# Nanobody replacements against a Death-on-curing protein

This site on the Death-on-curing protein from Paenibacillaceae mixes nonpolar and polar side chains across helices, strands and loops. A binder has to cover the greasy parts while leaving the polar groups with partners or access to water.

Target sequence: MKIIYLTRKQIVQLHDYALSQDGGLDGIKEPGYLDLIAEKPYTTLFNEEQYPGLFLKAAIYMEGLATAHAFNDANKRTALFVMLTFMSINGYSIDADADDLFEVTILVATNRWNRTQLARWIEEHARLS

Starting nanobody: EVQLVESGGGLVQPGGSLRLSCAASGFTISGYSMAWFRQAPGKEREFVAESLPPWLQLYGASVVGRFTMSRDDSKNTVYLQMNSLRAEDTAVYYCAANSKKNYGRPFRYWGQGTLVTVSS

The predicted pose of the binder on its target:
């Protein structure tokens, strides 16, 4: 099945959604990071995907948004929502409670987990919708 | 009691159009993620469309460009407009809902489904 990717515009819309949950300061702090993050999951070199697999691609979105501080506020919540949305549009729900989702987000944002550990966790908790 | 009730399914020829409705009761859709899924016989359930308030609509790869999801908050109803229908669109179509706090987790509320058959 062809993987559906999120655009820069959709990432910004998910940031708006994150702000509607908990508030915070609107706005983009580093616009160049958003372009990089949006493009990274489908990067190819010599006709070969550099980041193969749905779960690794989800982890790349979340890692990038959680650590790059592309927005003034809500970077961690946006990173989580972008990962969850990417999985959802590709047919998966993440079966984890709110405490687990919060903990994983913090582990990623503080660089305690790398993208491989995150991808493995996503795979373990993914369920076909 | 939360209920989702799909309607509008039926028999249609390839190339035709059909509009599905999902009427919600027991909650107000304006604060919910609303989605359409489908399941063909012998296949796994497939994501079709999702609407996040206030204006984000997302589509599965097999339907993008052909299907359009919309909301009518005054009727507490979501719609799926299906155009350029193909035989592979034959399935039971389900409406699903999650509140904001449950976003990304397995959908909590599901309708009974409505059958769409696309055949010549």

All structures here, and all verdicts on whether binding rises, falls or holds, are computed rather than measured. Numbering is sequential along each chain and follows no antibody scheme. Each variant is compared with the baseline, the best design so far. Replaced residues belong to the nanobody, and their contact partners to the target.

## L58F

Leu58 in CDR2 rests against target Gln10 and Ile89. Phenylalanine is predicted to boost binding greatly and enters the baseline. The ring keeps both partners and adds Leu6, Leu14 and Thr85, probably filling a largely nonpolar recess more completely. Elsewhere, binder Lys100 gains a hydrogen bond to Gln21, while binder Arg45 loses one to the Ser129 backbone.

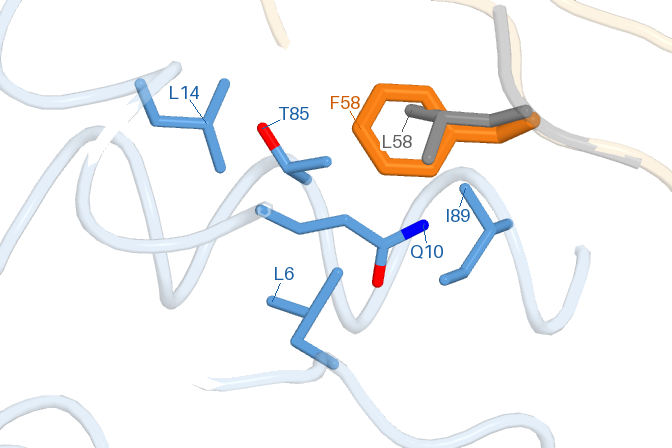
L58F, with the old side chain in gray, the new in orange, and target Leu6, Gln10, Leu14, Thr85 and Ile89 in blue. These views use one predicted model apiece and draw its polar contacts as dashes; only those that persist from model to model count as bonds in the text.

## F58W

Phe58 touches target Leu6, Gln10, Leu14, Thr85 and Ile89. Tryptophan here is computed to be strongly unfavorable. It loses Leu6 and Gln10, while nearby CDR2 residues pick up target Tyr17, suggesting that the larger ring fits poorly and shifts the loop.

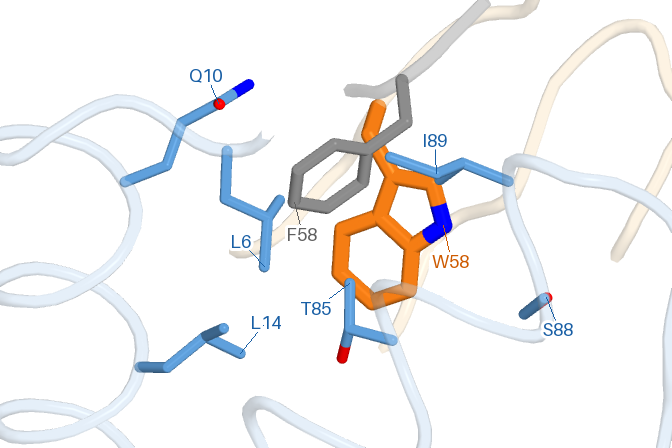
F58W among target Leu6, Gln10, Leu14, Thr85 and Ile89.

## Y59I + K100T + P106S

Tyr59 in CDR2 grazes target Ile4. In CDR3, Lys100 hydrogen-bonds to Gln21 and Pro106 lies against Ser93 and Asp95. The predicted effect is strongly negative. Ile59 has no lasting partner, Thr100 only brushes Tyr17, and Ser106 hydrogen-bonds to Ser93. The lost Gln21 and Asp95 contacts may outweigh that bond and new CDR2 contacts with Tyr17.

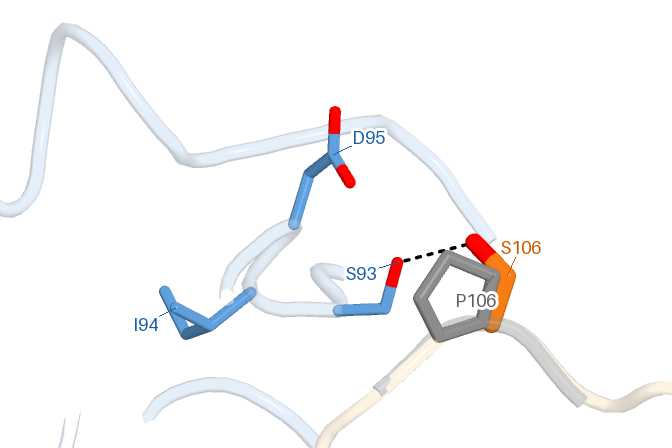
P106S beside target Ser93, Ile94 and Asp95.

## F58W + Y103R

Phe58 occupies its recess, while Tyr103 in CDR3 covers target Phe81, Leu84 and Thr85 and hydrogen-bonds to the last. The pair is predicted to diminish binding sharply. No reliable model of the complex emerges. A charge may suit this mostly nonpolar patch poorly, but F58W is already unfavorable alone.

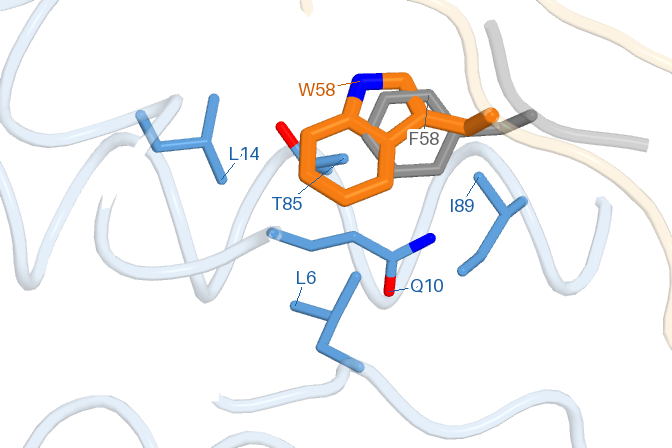
F58W with target Leu6, Gln10, Leu14, Thr85 and Ile89.

## G104R

Gly104 in CDR3 makes a backbone-to-backbone hydrogen bond with Ile94 on a target strand. Arginine is predicted to be highly deleterious. The nanobody's placement becomes uncertain, plausibly because so close a backbone approach leaves little room for a side chain.

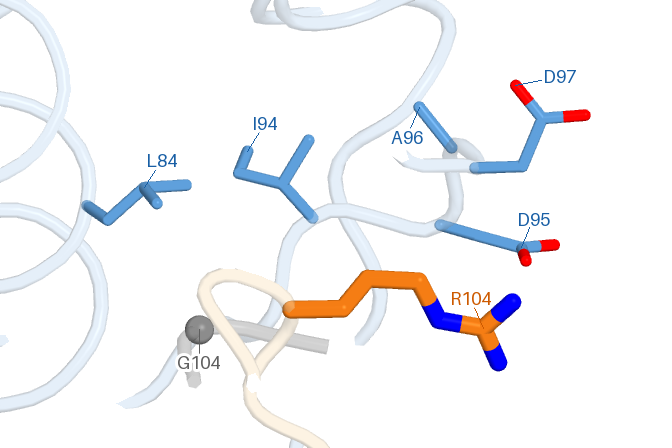
G104R near target Leu84, Ile94, Asp95, Ala96 and Asp97.

## W55Q + F58W + P106K

Trp55 in CDR2 skims target Gln13, Phe58 fills the recess, and Pro106 meets Ser93 and Asp95. The combination is computed to be very unfavorable. Its contacts cannot be read reliably, and the presence of F58W obscures what the other replacements do.

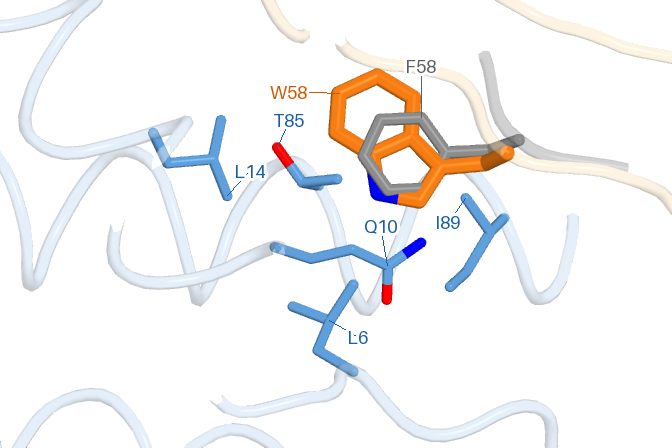
F58W facing target Leu6, Gln10, Leu14, Thr85 and Ile89.

## W55H + K100A + Y103N

Trp55 lightly touches target Gln13, Lys100 bonds to Gln21, and Tyr103 covers Phe81, Leu84 and Thr85. This variant is predicted to diminish binding greatly. His55 makes no stable contact, and Ala100 meets Tyr17 through packing and a backbone hydrogen bond. Asn103 still bonds to Thr85 but loses the ring's packing, hinting that the bond alone is insufficient.

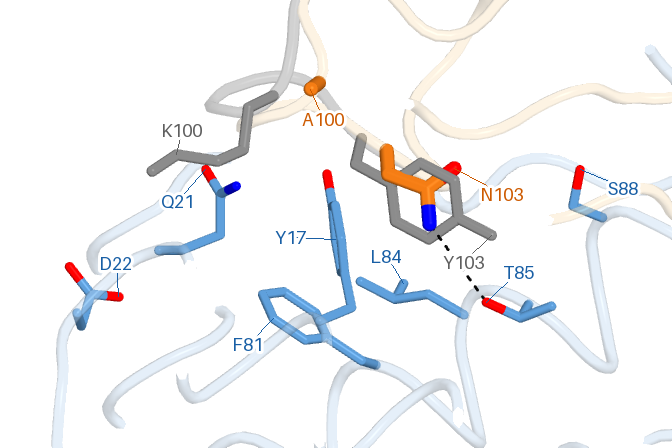
Y103N and K100A with target Tyr17, Gln21, Phe81, Leu84 and Thr85.

## F58Q + Y103W

Phe58 and Tyr103 both press on the target's helices, sharing Thr85. The predicted effect of replacing them is heavily negative. No trustworthy arrangement results. Glutamine may be too polar for the recess, or tryptophan too bulky for the neighboring patch.

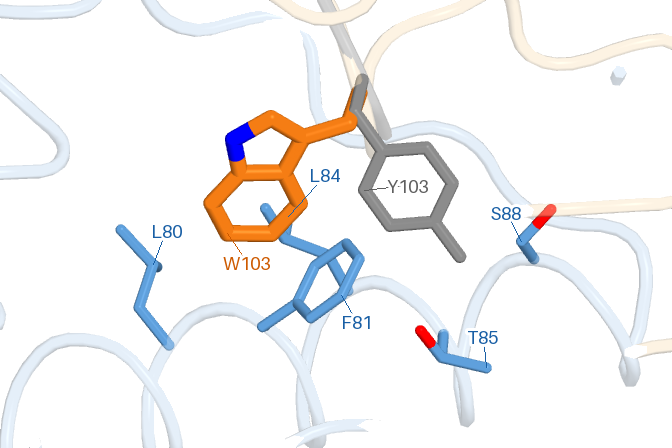
Y103W laid onto the baseline's pose, near target Phe81, Leu84 and Thr85.

## L52V + F58V + K100L

Leu52 in CDR2 just reaches target Leu14, which Phe58 also contacts, and Lys100 bonds to Gln21. The set is predicted to be severely deleterious. The complex is too uncertain to inspect, although two small valines could leave the surface around Leu14 underfilled.

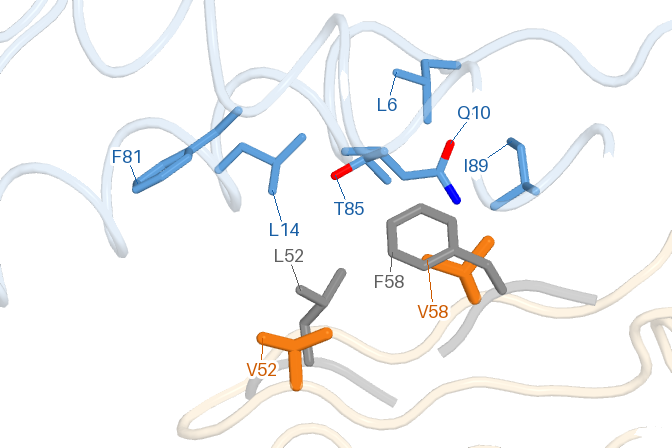
F58V and L52V near target Leu6, Leu14, Phe81, Thr85 and Ile89.

## W55Y + Y59M + P106H

Trp55 and Tyr59 make glancing contact with target Gln13 and Ile4, respectively, and Pro106 sits on Ser93 and Asp95. The variant is computed to be strongly unfavorable. There are no dependable contacts to explain this, though losing proline might loosen CDR3.

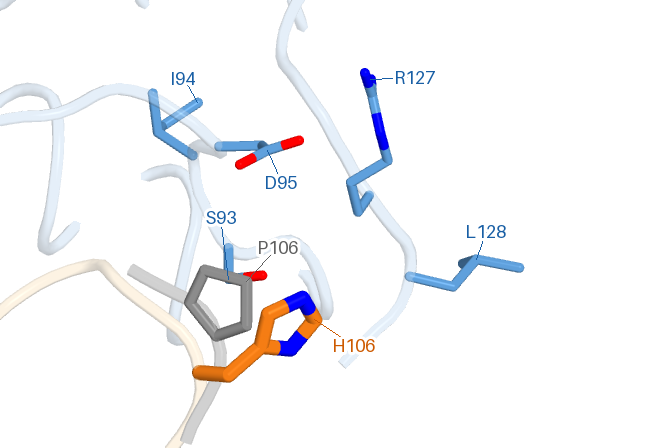
P106H beside target Ser93, Ile94, Asp95 and Leu128.

## G31N + P53M

Gly31 in CDR1 has no regular partner, and Pro53 in CDR2 only grazes target Tyr17. The pair is predicted to be beneficial and joins the baseline. Met53 settles against Tyr17, as do binder Trp55 and Lys100, although Lys100 releases Gln21 and binder Leu56 leaves Leu14. Better coverage of the tyrosine ring is a likely reason. Asn31 makes no steady contact but could contribute indirectly.

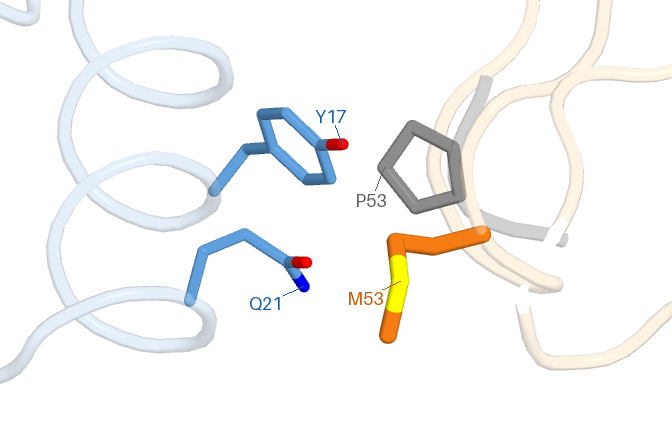
P53M next to target Tyr17 and Gln21.

## G104E

Gly104 pairs with the backbone of target Ile94. Glutamate is predicted to diminish binding sharply. It touches Leu101 but forfeits the backbone bond, while binder Arg105 loses Ala96 and binder Tyr103 loses packing against Thr85. The side chain seems to pry CDR3 away from the strand.

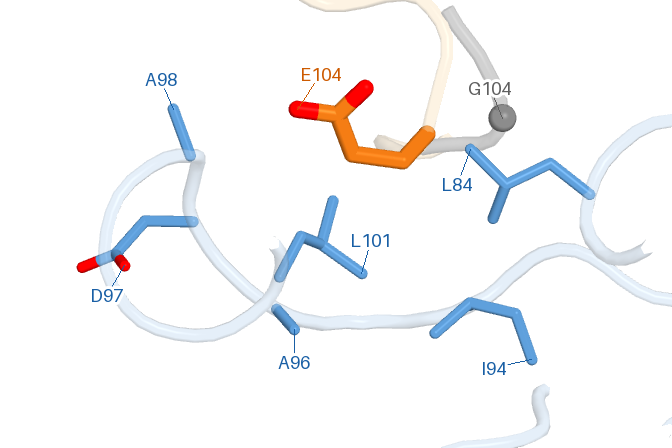
G104E among target Leu84, Ile94, Ala96 and Leu101.

## S33A + K100H + R105M

Ser33 in CDR1 has no consistent contact, Lys100 leans on target Tyr17, and Arg105 in CDR3 touches Ala96 and Asp97, bonding to the Ala96 backbone. The predicted effect is positive, and all three replacements are carried forward. His100 hydrogen-bonds to Tyr17 and lies against both it and Gln21. Met105 contacts Asp97 and Ala98, while Ala33 remains unengaged. These gains may offset the lost Ala96 bond and binder Tyr103's lost contact with Leu84, but no single replacement can be credited.

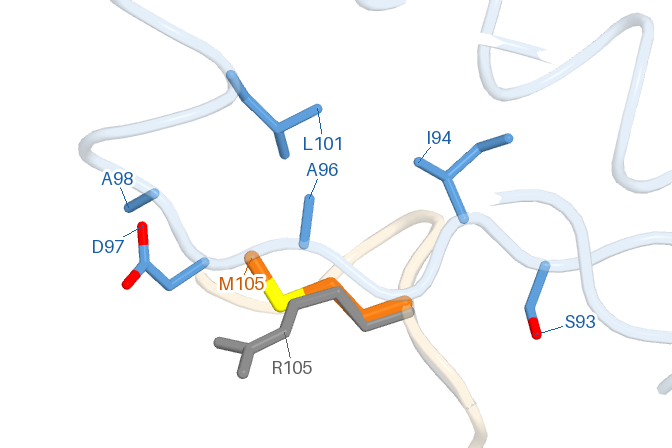
R105M alongside target Ala96, Asp97 and Ala98.

## G104E, with His100 and Met105 present

Gly104 still bonds to target Ile94 in the updated baseline. Glutamate is again computed to be highly unfavorable. It trades that bond for contact with Leu101, and binder Glu50 loses its hydrogen bond to Ser88. Since arginine also fares poorly here, bulk or backbone geometry probably matters more than the sign of the charge.

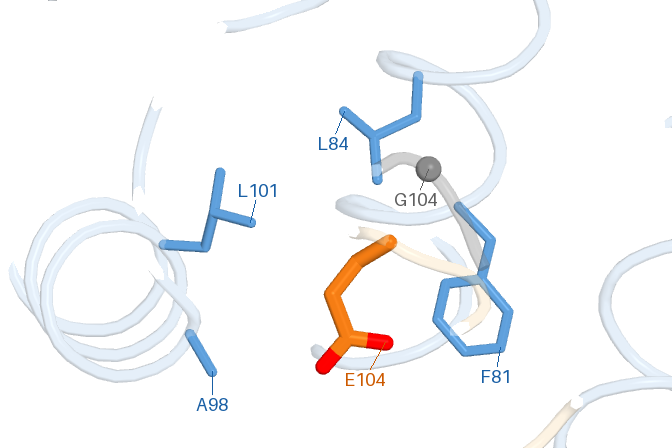
G104E with the old binder laid onto the new pose, near target Phe81, Leu84, Ala98 and Leu101.

## L52F + L56F

Both CDR2 leucines touch target Tyr17, and Leu56 also meets Gln13. The double replacement is predicted to be strongly deleterious. No convincing docking emerges; two more rings may overcrowd the space around Tyr17.

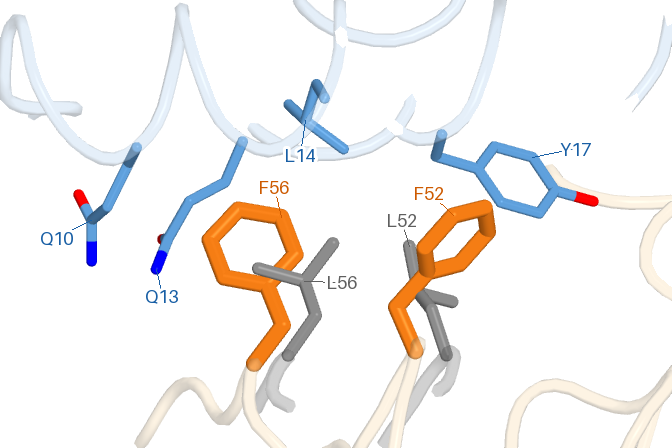
L52F and L56F with target Gln10, Gln13, Leu14 and Tyr17.

## L52D

Leu52 rests on target Tyr17. For aspartate, the predicted effect is strongly negative. Asp52 keeps that contact, while binder Tyr103 shifts its packing from Thr85 to Tyr17 and Leu84. The contacts do not clearly explain the result, but partly burying a carboxylate is probably costly.

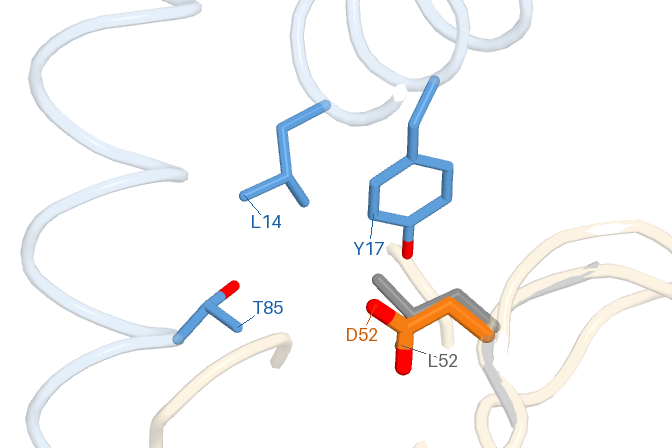
L52D near target Leu14, Tyr17 and Thr85.

## H100Y + Y103F + P106D

His100 engages target Tyr17 and Gln21, Tyr103 touches Phe81 and bonds to Thr85, and Pro106 contacts Ser93 and Asp95. Together the replacements are predicted to diminish binding greatly. Tyr100 reaches Phe81 and exchanges the Tyr17 hydrogen bond for bonds to Asp22 and Arg77. Phe103 touches Phe81 and Leu84 but loses Thr85, and Asp106 bonds to Ser93. The missing hydroxyl at 103, or an acid near target Asp95, may outweigh the new bonds.

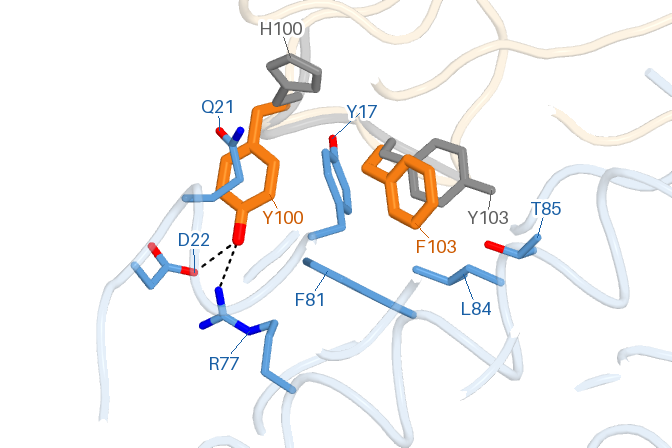
Y103F and H100Y among target Tyr17, Asp22, Arg77, Phe81 and Thr85.

## S33A + G31N + P53M + L58F + K100H + R105M

The best design carries these replacements, which together are predicted to boost binding greatly over the start. Its interface is modelled with confidence.

Final nanobody: EVQLVESGGGLVQPGGSLRLSCAASGFTISNYAMAWFRQAPGKEREFVAESLMPWLQFYGASVVGRFTMSRDDSKNTVYLQMNSLRAEDTAVYYCAANSHKNYGMPFRYWGQGTLVTVSS

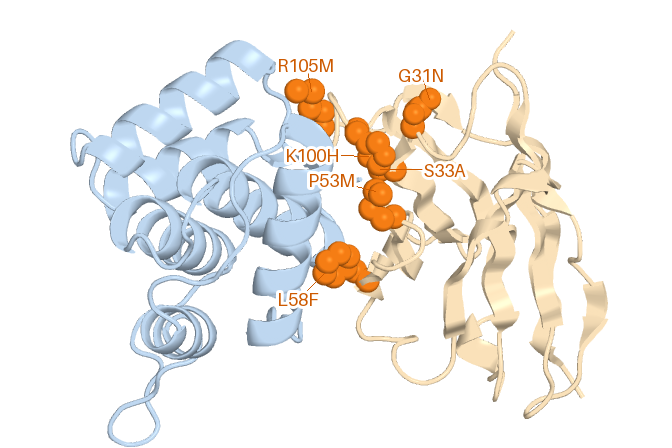
The final complex, with the target in pale blue, the binder in pale orange, and side chains that differ from the start as orange spheres.

The predictions most clearly favor phenylalanine at binder position 58, between target Leu6, Leu14 and Ile89, and glycine at 104, pairing with the Ile94 backbone. They also favor nonpolar cover for target Tyr17, supplied by binder Leu52, Met53, Trp55 and Leu56.

Evidence from combined replacements supports histidine at 100 for Tyr17 and Gln21, tyrosine at 103 for Phe81 and Thr85, methionine at 105 for Asp97 and Ala98, and proline at 106 for Ser93 and Asp95. The predictions argue against tryptophan at 58, long charged side chains at 104, aspartate at 52, and paired phenylalanines at 52 and 56.